# Tuning a minibinder against a DUF1579 protein

The target is a DUF1579 domain-containing protein from a Pseudomonadota bacterium. Its binding site is a largely hydrophobic stretch of β-strands bordered by loops, which a 64-residue minibinder meets with a helix, the following loop and part of its own sheet. Every structure here is predicted, and every outcome is computed from those structures rather than measured.

Target sequence: MGLSATCWATSNLPNTFSGLAGRWSGHGIVKPGSGPAESFKCVVTYIPQGSPTRLQQNLRCSSANYKLDARTHLELRGDRVVGRWQDNIYTGLNGTVSGVVKDGGFDVVLTGQFFQARMIIAGSRCEQLVKVTPARADYIREVSASLKKC

Starting binder: MKLVFKINEGDKELYLYLFKKDGEPKVEIYDGDKIVKEYPNPSEIAFLLLFFKKPDIKMVKVEE

Folding the sequences together gives this model.
């Protein structure tokens, strides 16, 4: 029995990355204000880094016309998320991640030398919706991905 | 820092410059010595360029 205690225990997990570990795959889109949307196939792998509060994220997405390949190291400090991202195609380009853990996911700002973007991850044990928006989105109507682990 | 990308558009070679001027990002596209495109929201263009790399746009120079 005790099913309600299990539900409460999952609400206490925001201070760890343990539920994220593994390989997530699915599809995403970039939808401009005019013109056709471009879809992407994505694989996101989360690798524990020796503690439940440290995680490496490997992000790879591709389409016929575009490619995304980045590595991010994340750390939980209470309910805050901090980290650094690094581009694997343009060597030397990198930046920071900063934000908060929210119900089932993250709400963070990605910062580079020439841009900022907000990334919201909402999800459950086996499914995630990712939405990424540049800080000032005049042209882009949507950047999102739907990922599954199970 | 200034990043320079080569863009092939048909038979034309265009050069995209991504840099900062007075702390603000700028994106300019040149055909030879002539600017043929500027962007009112350079940070969004930089996000697309650096986050979603197009294989036929090559970074050819990084200036400090």
């Amino acid at each position: 029995m005790g099913l309600s205690a299990t539900c409460w225990a999952t609400s206490n997990l925001p201070n760890t990355f343990s539920g994220l570990a593994g390989r997530w795959s699915g599809h995403g889109i970039v939808k401009p204000g005019s013109g056709p949307a471009e879809s992407f196939k994505c694989v996101v792998t989360y690798i524990p880094q020796g503690s439940p509060t440290r995680l490496q994220q490997n992000l790879r997405c591709s389409s016929a016309n575009y490619k995304l390949d980045a590595r991010t190291h994340l750390e939980l400090r209470g309910d805050r998320v901090v980290g650094r991202w690094q581009d694997n195609i343009y060597t030397g380009l990198n930046g920071t991640v900063s934000g908060v853990v929210k119900d089932g996911g993250f709400d963070v700002v990605l910062t580079g030398q020439f841009f900022q973007a907000r990334m919201i991850i909402a999800g459950s044990r086996c499914e995630q919706l990712v939405k990424v928006t540049p800080a000032r989105a005049d042209y882009i109507r949507e950047v999102s991905a739907s990922l599954k682990k199970c | 820092m200034k990043l320079v990308f080569k863009i092939n558009e048909g038979d034309k070679e265009l050069y995209l410059y991504l840099f900062k001027k007075d702390g603000e990002p700028k994106v300019e596209i040149y055909d030879g010595d002539k600017i043929v495109k500027e962007y009112p929201n350079p940070s969004e263009i930089a996000f697309l360029l650096l986050f979603f790399k197009k294989p036929d746009i090559k970074m050819v120079k990084v200036e400090e």

All substitutions are in the binder, and each step builds on the best design so far.

## Step 1: Ser43Asn/Glu44Asp

Both positions lie at the start of the helix. Ser43 only grazes target Phe114 and Phe115, while Glu44 hydrogen-bonds to the target backbone at Asp138, Tyr139 and Ile140, close to the like charge of Asp138.

Predicted affinity rises, and both substitutions are carried forward. Asn43 packs against Phe115 and hydrogen-bonds to the target's Gln116 backbone. Asp44 keeps the backbone bonds and adds contact with target Pro134 and Arg136, though binder Asn41 loses its hydrogen bonds. The shorter acid may fit this loop with less repulsion, but either substitution could supply the gain.

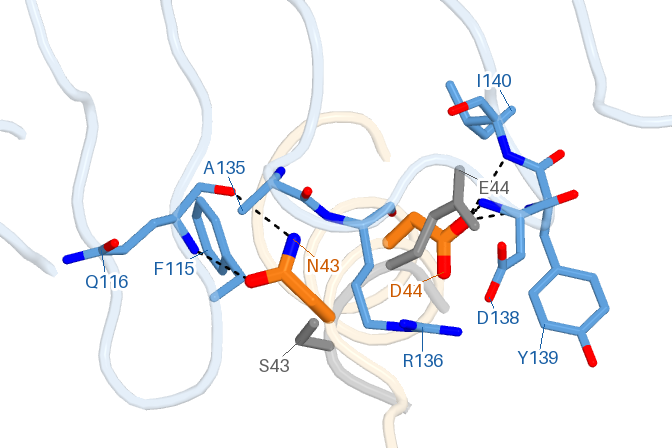
Ser43Asn/Glu44Asp beside target Phe115, Gln116, Arg136 and Asp138 to Ile140, with old side chains gray, new ones orange and target residues blue. These views use one predicted model apiece and draw its polar contacts as dashes; some don't hold up in repeat predictions, and the text doesn't count them.

## Step 2: Phe19Leu/Met59Ile

On the binder's strands, Phe19 just brushes target Phe114, and Met59 lies against target Tyr90 and Leu93, with a backbone hydrogen bond to Tyr90.

This design underperforms in silico. Leu19 stays peripheral, while Ile59 keeps only the Tyr90 packing. A shorter, branched side chain may lack methionine's reach.

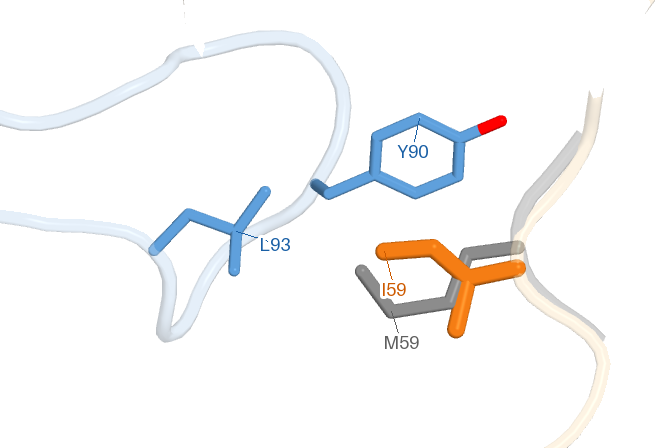
Met59Ile with target Tyr90 and Leu93.

## Step 3: Tyr39Gly/Phe52Thr

Strand residue Tyr39 rests on target Tyr139. Phe52, just past the helix, sits in a target pocket of Val30, Phe40, Tyr66, Leu68 and Val143.

The variant ranks far lower. Gly39 has no steady contact, and Thr52 leaves the pocket, making a backbone hydrogen bond to target Tyr90 instead. Losing both rings probably costs packing and lets the binder shift.

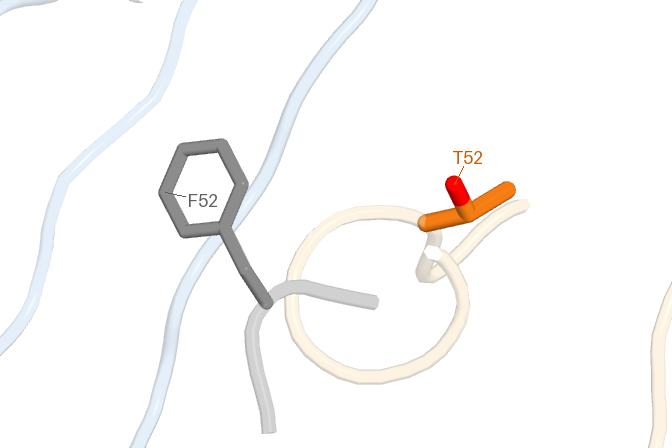
Phe52Thr, with the old binder laid onto the new pose and no target residue near enough to draw.

## Step 4: Ala46Val/Leu50Tyr

Helix residues Ala46 and Leu50 both touch target Phe114 and Phe115, and Leu50 also reaches target Leu93.

The pair is predicted to be very damaging. Val46 keeps its partners, while Tyr50 trades Phe114 for target Trp85, and binder Phe51 and Pro55 lose contacts. The added bulk may keep the helix from seating properly.

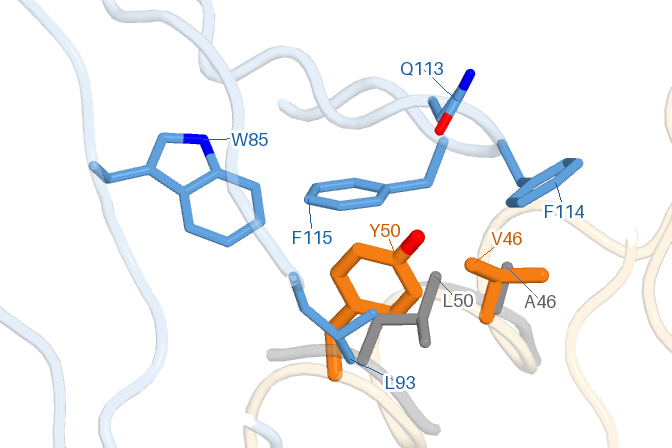
Ala46Val/Leu50Tyr among target Trp85, Leu93, Phe114 and Phe115.

## Step 5: Leu48Ile/Lys53Trp

Leu48, on the helix, contacts target Tyr66 and Ile140. Loop residue Lys53 forms a salt bridge with target Asp87, lies against Ile89 and Tyr90, and pairs backbone to backbone with target Lys67.

Predicted affinity falls steeply, and the binder cannot be placed reliably. Tryptophan cannot make the salt bridge and β-branching suits a helix less well, but these are only possible causes.

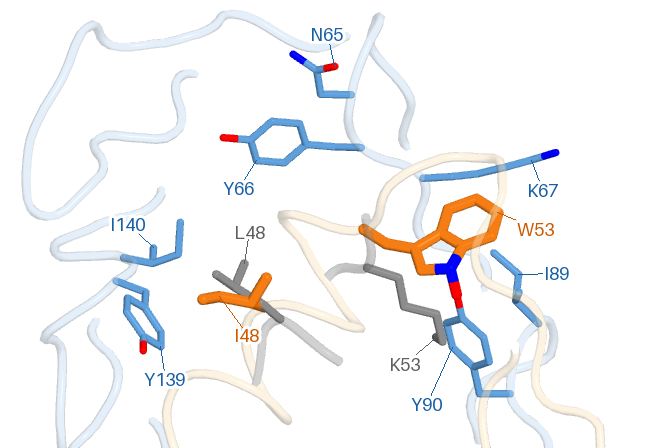
Leu48Ile/Lys53Trp near target Tyr66, Lys67, Tyr90 and Ile140.

## Step 6: Met1Leu/Asp44Val

The N-terminal Met1 touches target Gln113 and Phe114, and Asp44 hydrogen-bonds to the target backbone from Asp138 to Ile140.

This is expected to be a much weaker binder. Leu1 preserves its contacts, whereas Val44 still meets the loop but makes no hydrogen bonds. The likelier cause is the missing carboxylate, a good acceptor for backbone amides.

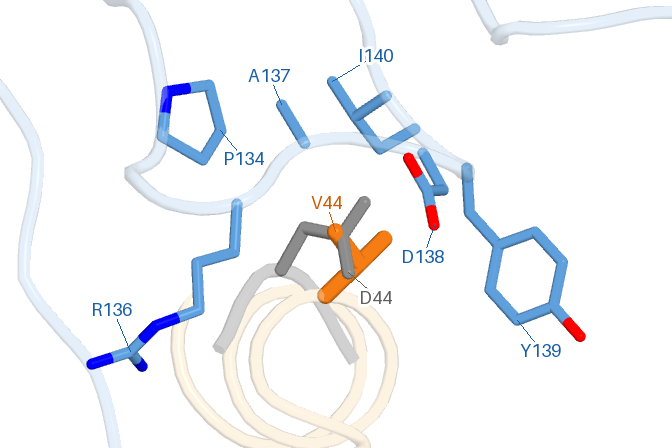
Asp44Val against the target loop from Pro134 to Ile140.

## Step 7: Phe51Met/Lys53Met

Phe51 ends the helix among target Leu68, Trp85, Leu110 and Phe115, and Lys53 pairs with target Asp87.

The design badly underperforms in silico, with no trustworthy pose to inspect. Methionine offers neither a flat ring nor a charge, and either loss could matter. As in step 5, losing the lysine coincides with an uncertain pose.

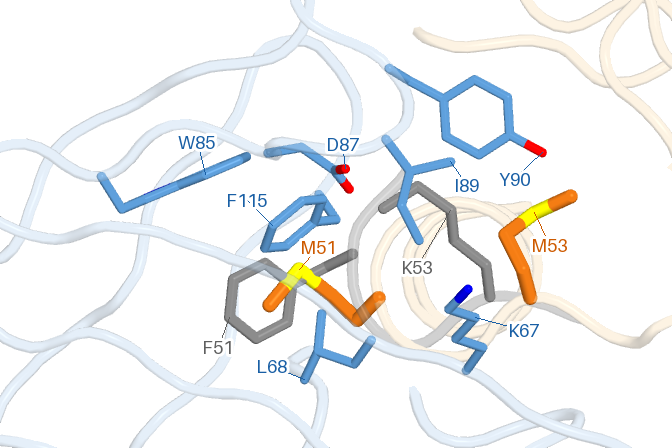
Phe51Met/Lys53Met with target Leu68, Trp85, Asp87 and Phe115.

## Step 8: Asn43Gln/Phe52Leu

Asn43 contacts target Phe115 and the Gln116 backbone, while Phe52 fills the pocket lined by target Val30 and Phe40.

The pair is predicted to be tolerated, ranking about level, and is not kept. Gln43 reproduces the asparagine's contacts. Leu52 loses target Phe40 and Leu68, but holds the rest of the pocket and gains a backbone hydrogen bond with target Lys67. A smaller hydrophobe can apparently serve in this combination.

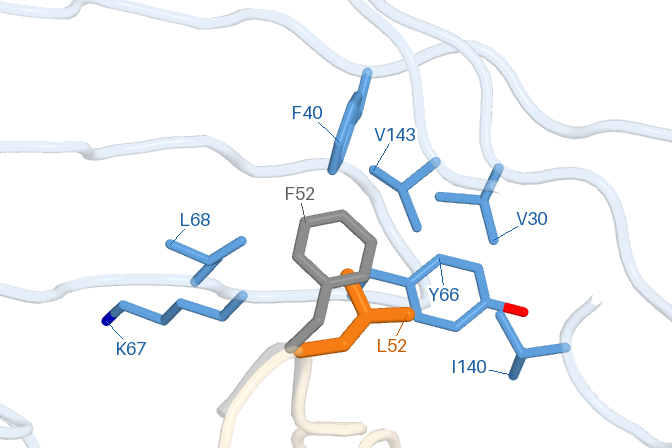
Phe52Leu among target Val30, Phe40, Tyr66, Leu68 and Val143.

## Step 9: Leu18Met/Asn43Tyr

Strand residue Leu18 leans on target Phe114, and Asn43 hydrogen-bonds to the target's Gln116 backbone.

Predicted affinity falls. Met18 keeps its contact, but Tyr43 leaves Phe115 and Gln116 to pack and hydrogen-bond with target Arg136. That exchange, and a new salt bridge from binder Glu24 to Arg136, seem not to replace what an amide provides.

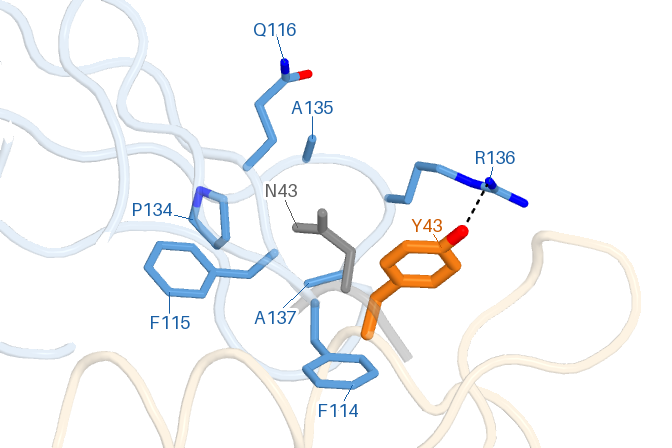
Asn43Tyr near target Phe115, Gln116 and Arg136.

## Step 10: Phe47Met/Leu48Val

In mid-helix, Phe47 nestles among target Phe115, Ala117, Val132 and Pro134, and Leu48 spans target Tyr66 and Ile140.

The result ranks much lower. Met47 no longer reaches Ala117 or Val132, while Val48 keeps both partners. An underfilled hollow is a plausible cause, though valine may also weaken the helix.

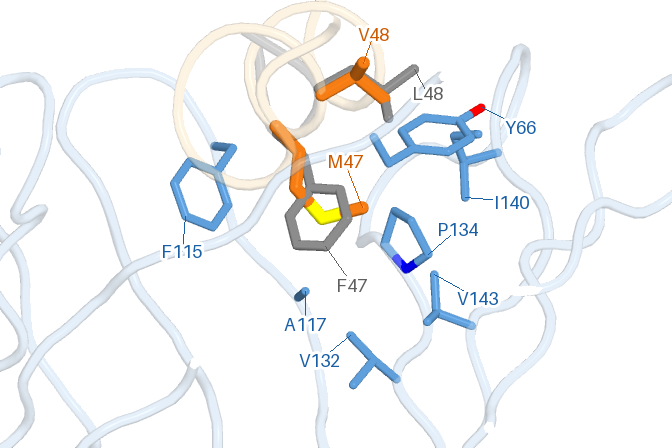
Phe47Met/Leu48Val with target Tyr66, Phe115, Ala117, Val132 and Ile140.

## Step 11: Asn41Gln/Phe52Tyr

Asn41, in the loop before the helix, touches target Arg136, and Phe52 occupies its hydrophobic pocket.

A far weaker binder is expected. Gln41 adds a hydrogen bond to Arg136, while Tyr52 stays in the pocket but loses target Val143. Binder Met59 also loses its hydrogen bond to target Tyr90 and its contact with Leu93. Burying a hydroxyl in greasy surroundings may be the larger cost.

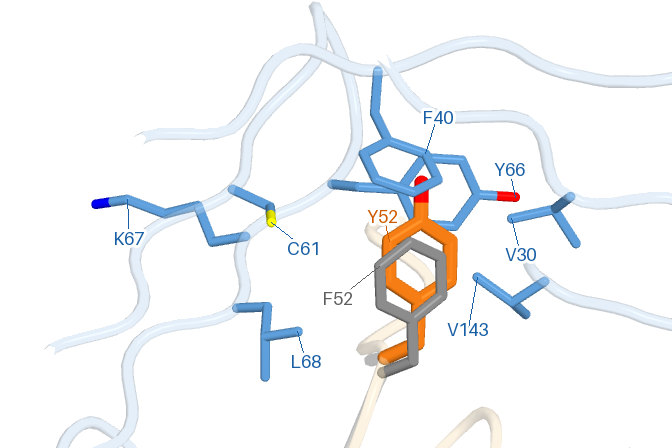
Phe52Tyr among target Val30, Phe40, Tyr66, Leu68 and Val143.

## Step 12: Phe19Gln/Leu50Ile

Phe19 is only marginally in contact with target Phe114, and Leu50 lies against target Leu93, Phe114 and Phe115.

This pair outperforms the best design so far in silico and is carried forward. Gln19 remains marginal, while Ile50 exchanges Phe114 for target Gln113. Binder Leu3 picks up Leu93 and binder Pro25 picks up Phe114, as binder Lys20 lets go of Gln113 and Phe114. Compact isoleucine may seat better here, but the contacts give no clear explanation and neither substitution is tested alone.

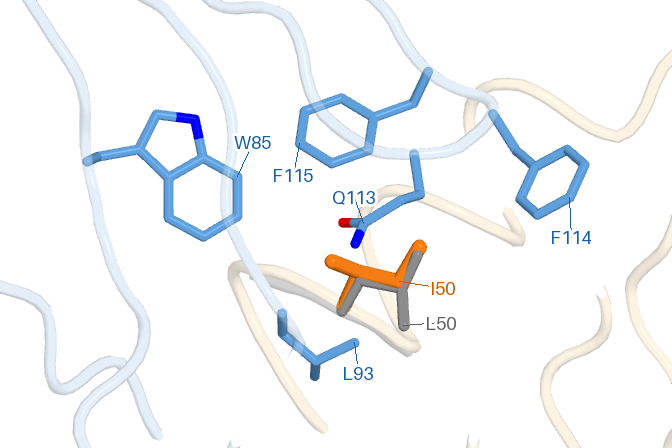
Leu50Ile with target Leu93, Gln113, Phe114 and Phe115.

## Step 13: Leu48Tyr/Met59Gln

Leu48 bridges target Tyr66 and Ile140, and Met59 covers target Tyr90 and Leu93.

Predicted affinity drops sharply. Tyr48 keeps only Ile140. Gln59 gains a hydrogen bond to the target's Thr91 backbone, but gives up Leu93 and the backbone bond to Tyr90. Both positions may be better served by flexible, nonpolar side chains.

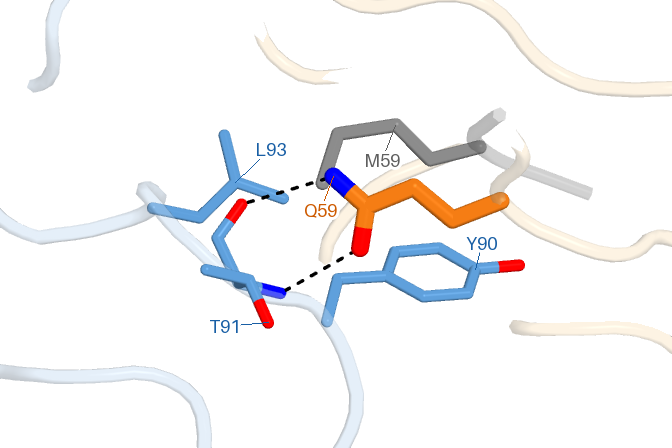
Met59Gln beside target Tyr90, Thr91 and Leu93.

## Step 14: Lys54Asp/Met59Gln

Loop residue Lys54 lies along target Tyr66, and Met59 sits on target Tyr90 and Leu93.

The combination is predicted to be severely damaging. Asp54 hardly reaches the target, and Gln59 again trades Leu93 for Thr91. Aspartate lacks lysine's long aliphatic stem for covering a ring, although the recurring glutamine may share the blame.

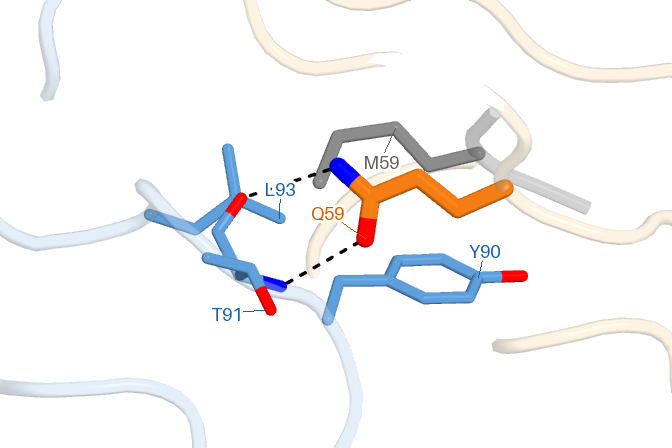
Met59Gln with target Tyr90, Thr91 and Leu93.

## Step 15: Phe52Ser/Met59Gln

Phe52 is buried between target Val30, Phe40 and their neighbors, while Met59 contacts target Tyr90 and Leu93.

The design ranks lower. Ser52 vacates the pocket, presumably a cost, and only skims target Asn65 to Lys67. Gln59 hydrogen-bonds to target Thr91 and Gly92. The contacts do not explain why the decline is milder than with the other Gln59 variants.

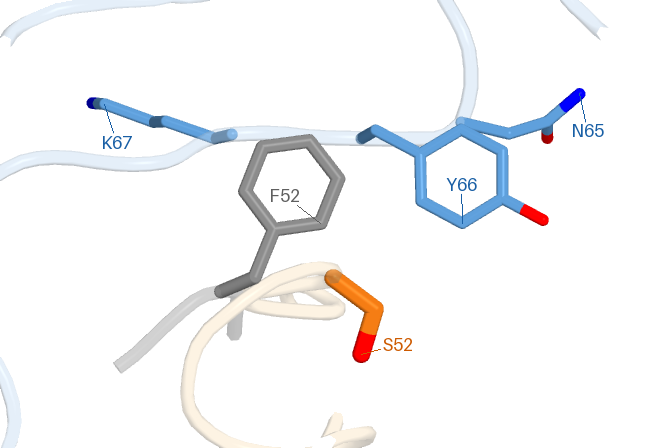
Phe52Ser near target Asn65, Tyr66 and Lys67, with the old binder laid onto the new pose.

## Step 16: Leu3Gly/Leu48Thr

Leu3, on the first strand, touches target Leu93 and Phe114, and Leu48 touches target Tyr66 and Ile140.

Predicted affinity plunges, and no dependable pose emerges. Both substitutions remove hydrophobic surface, and glycine may also loosen the binder's sheet.

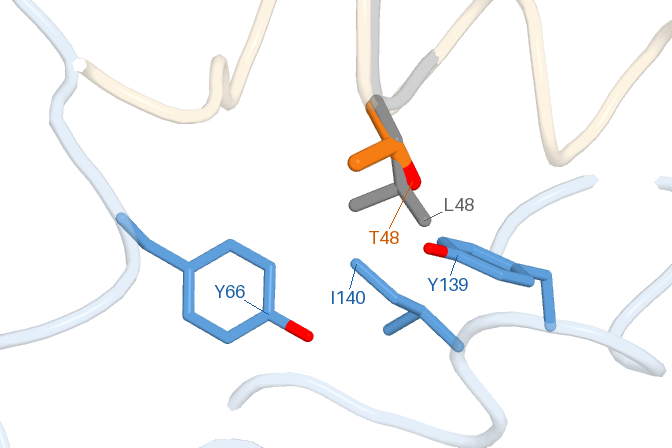
Leu48Thr near target Tyr66, Tyr139 and Ile140.

## Step 17: Phe52Leu/Pro55Trp

In the loop after the helix, Phe52 fills its pocket and Pro55 rests on target Asn65 and Tyr66.

This variant is expected to be a weaker binder. Trp55 adds hydrogen bonds to the target backbone at Ser63 and Asn65, but Leu52 misses target Val30, Phe40 and Leu68. Since leucine is tolerated in step 8, losing proline's rigidity may be responsible, though the backgrounds differ.

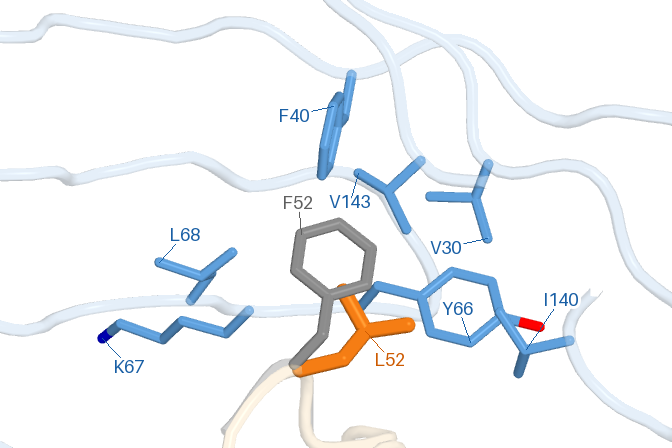
Phe52Leu with target Val30, Phe40, Tyr66, Ile140 and Val143.

## Step 18: Lys54Asn/Met59Tyr

Lys54 contacts target Tyr66, and Met59 meets target Tyr90 and Leu93.

The pair ranks far lower. Asn54 retains Tyr66, but Tyr59 loses Leu93 and the backbone bond to Tyr90, as isoleucine and glutamine do. That pattern suggests methionine fits this edge unusually well.

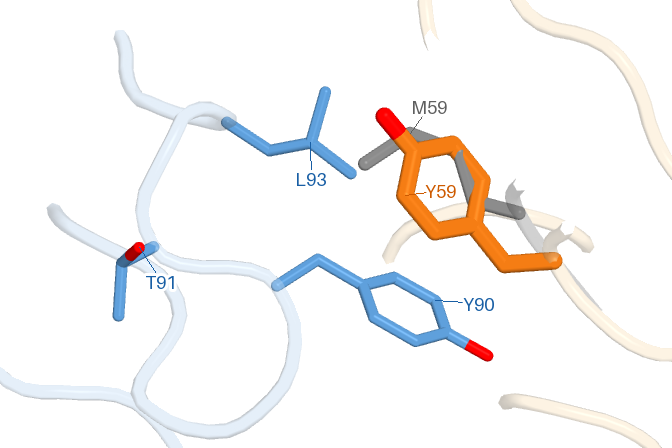
Met59Tyr beside target Tyr90, Thr91 and Leu93.

## The best design

The best design comes from step 12 and carries Phe19Gln/Ser43Asn/Glu44Asp/Leu50Ile. Its predicted interface is confident, and it ranks far above the starting binder.

Final binder: MKLVFKINEGDKELYLYLQKKDGEPKVEIYDGDKIVKEYPNPNDIAFLLIFFKKPDIKMVKVEE

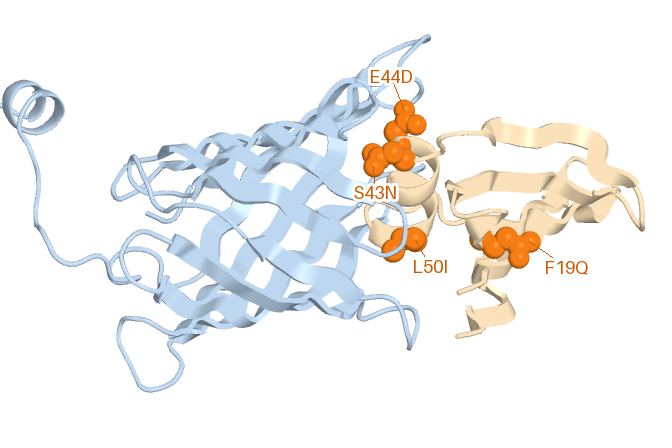
The whole final complex, with the target pale blue, the binder pale orange and side chains that differ from the start as orange spheres.

## What this target wants

Because substitutions come in pairs, preferences at single positions are inferences. The predictions favor a hydrophobic binder core: Phe47 toward target Ala117 and Val132, Phe51 toward target Leu68 and Trp85, and Phe52, or sometimes leucine, in the pocket by target Val30. Around these they favor small Ala46, Leu48 and a compact aliphatic such as Ile50.

At the polar edges, they favor an amide at binder position 43 for the target's Gln116 backbone, Asp44 for the target backbone at Asp138 to Ile140, and Lys53 opposite target Asp87. Binder Leu3, Tyr39, Lys54, Pro55 and Met59 line the rim, and designs retaining them rank higher.

The predictions argue against extra bulk at binder positions 46, 48 and 50, polar groups at 52, and loss of charge at 44 or 53. New hydrogen bonds at the rim do not, in these models, make up for disturbed packing.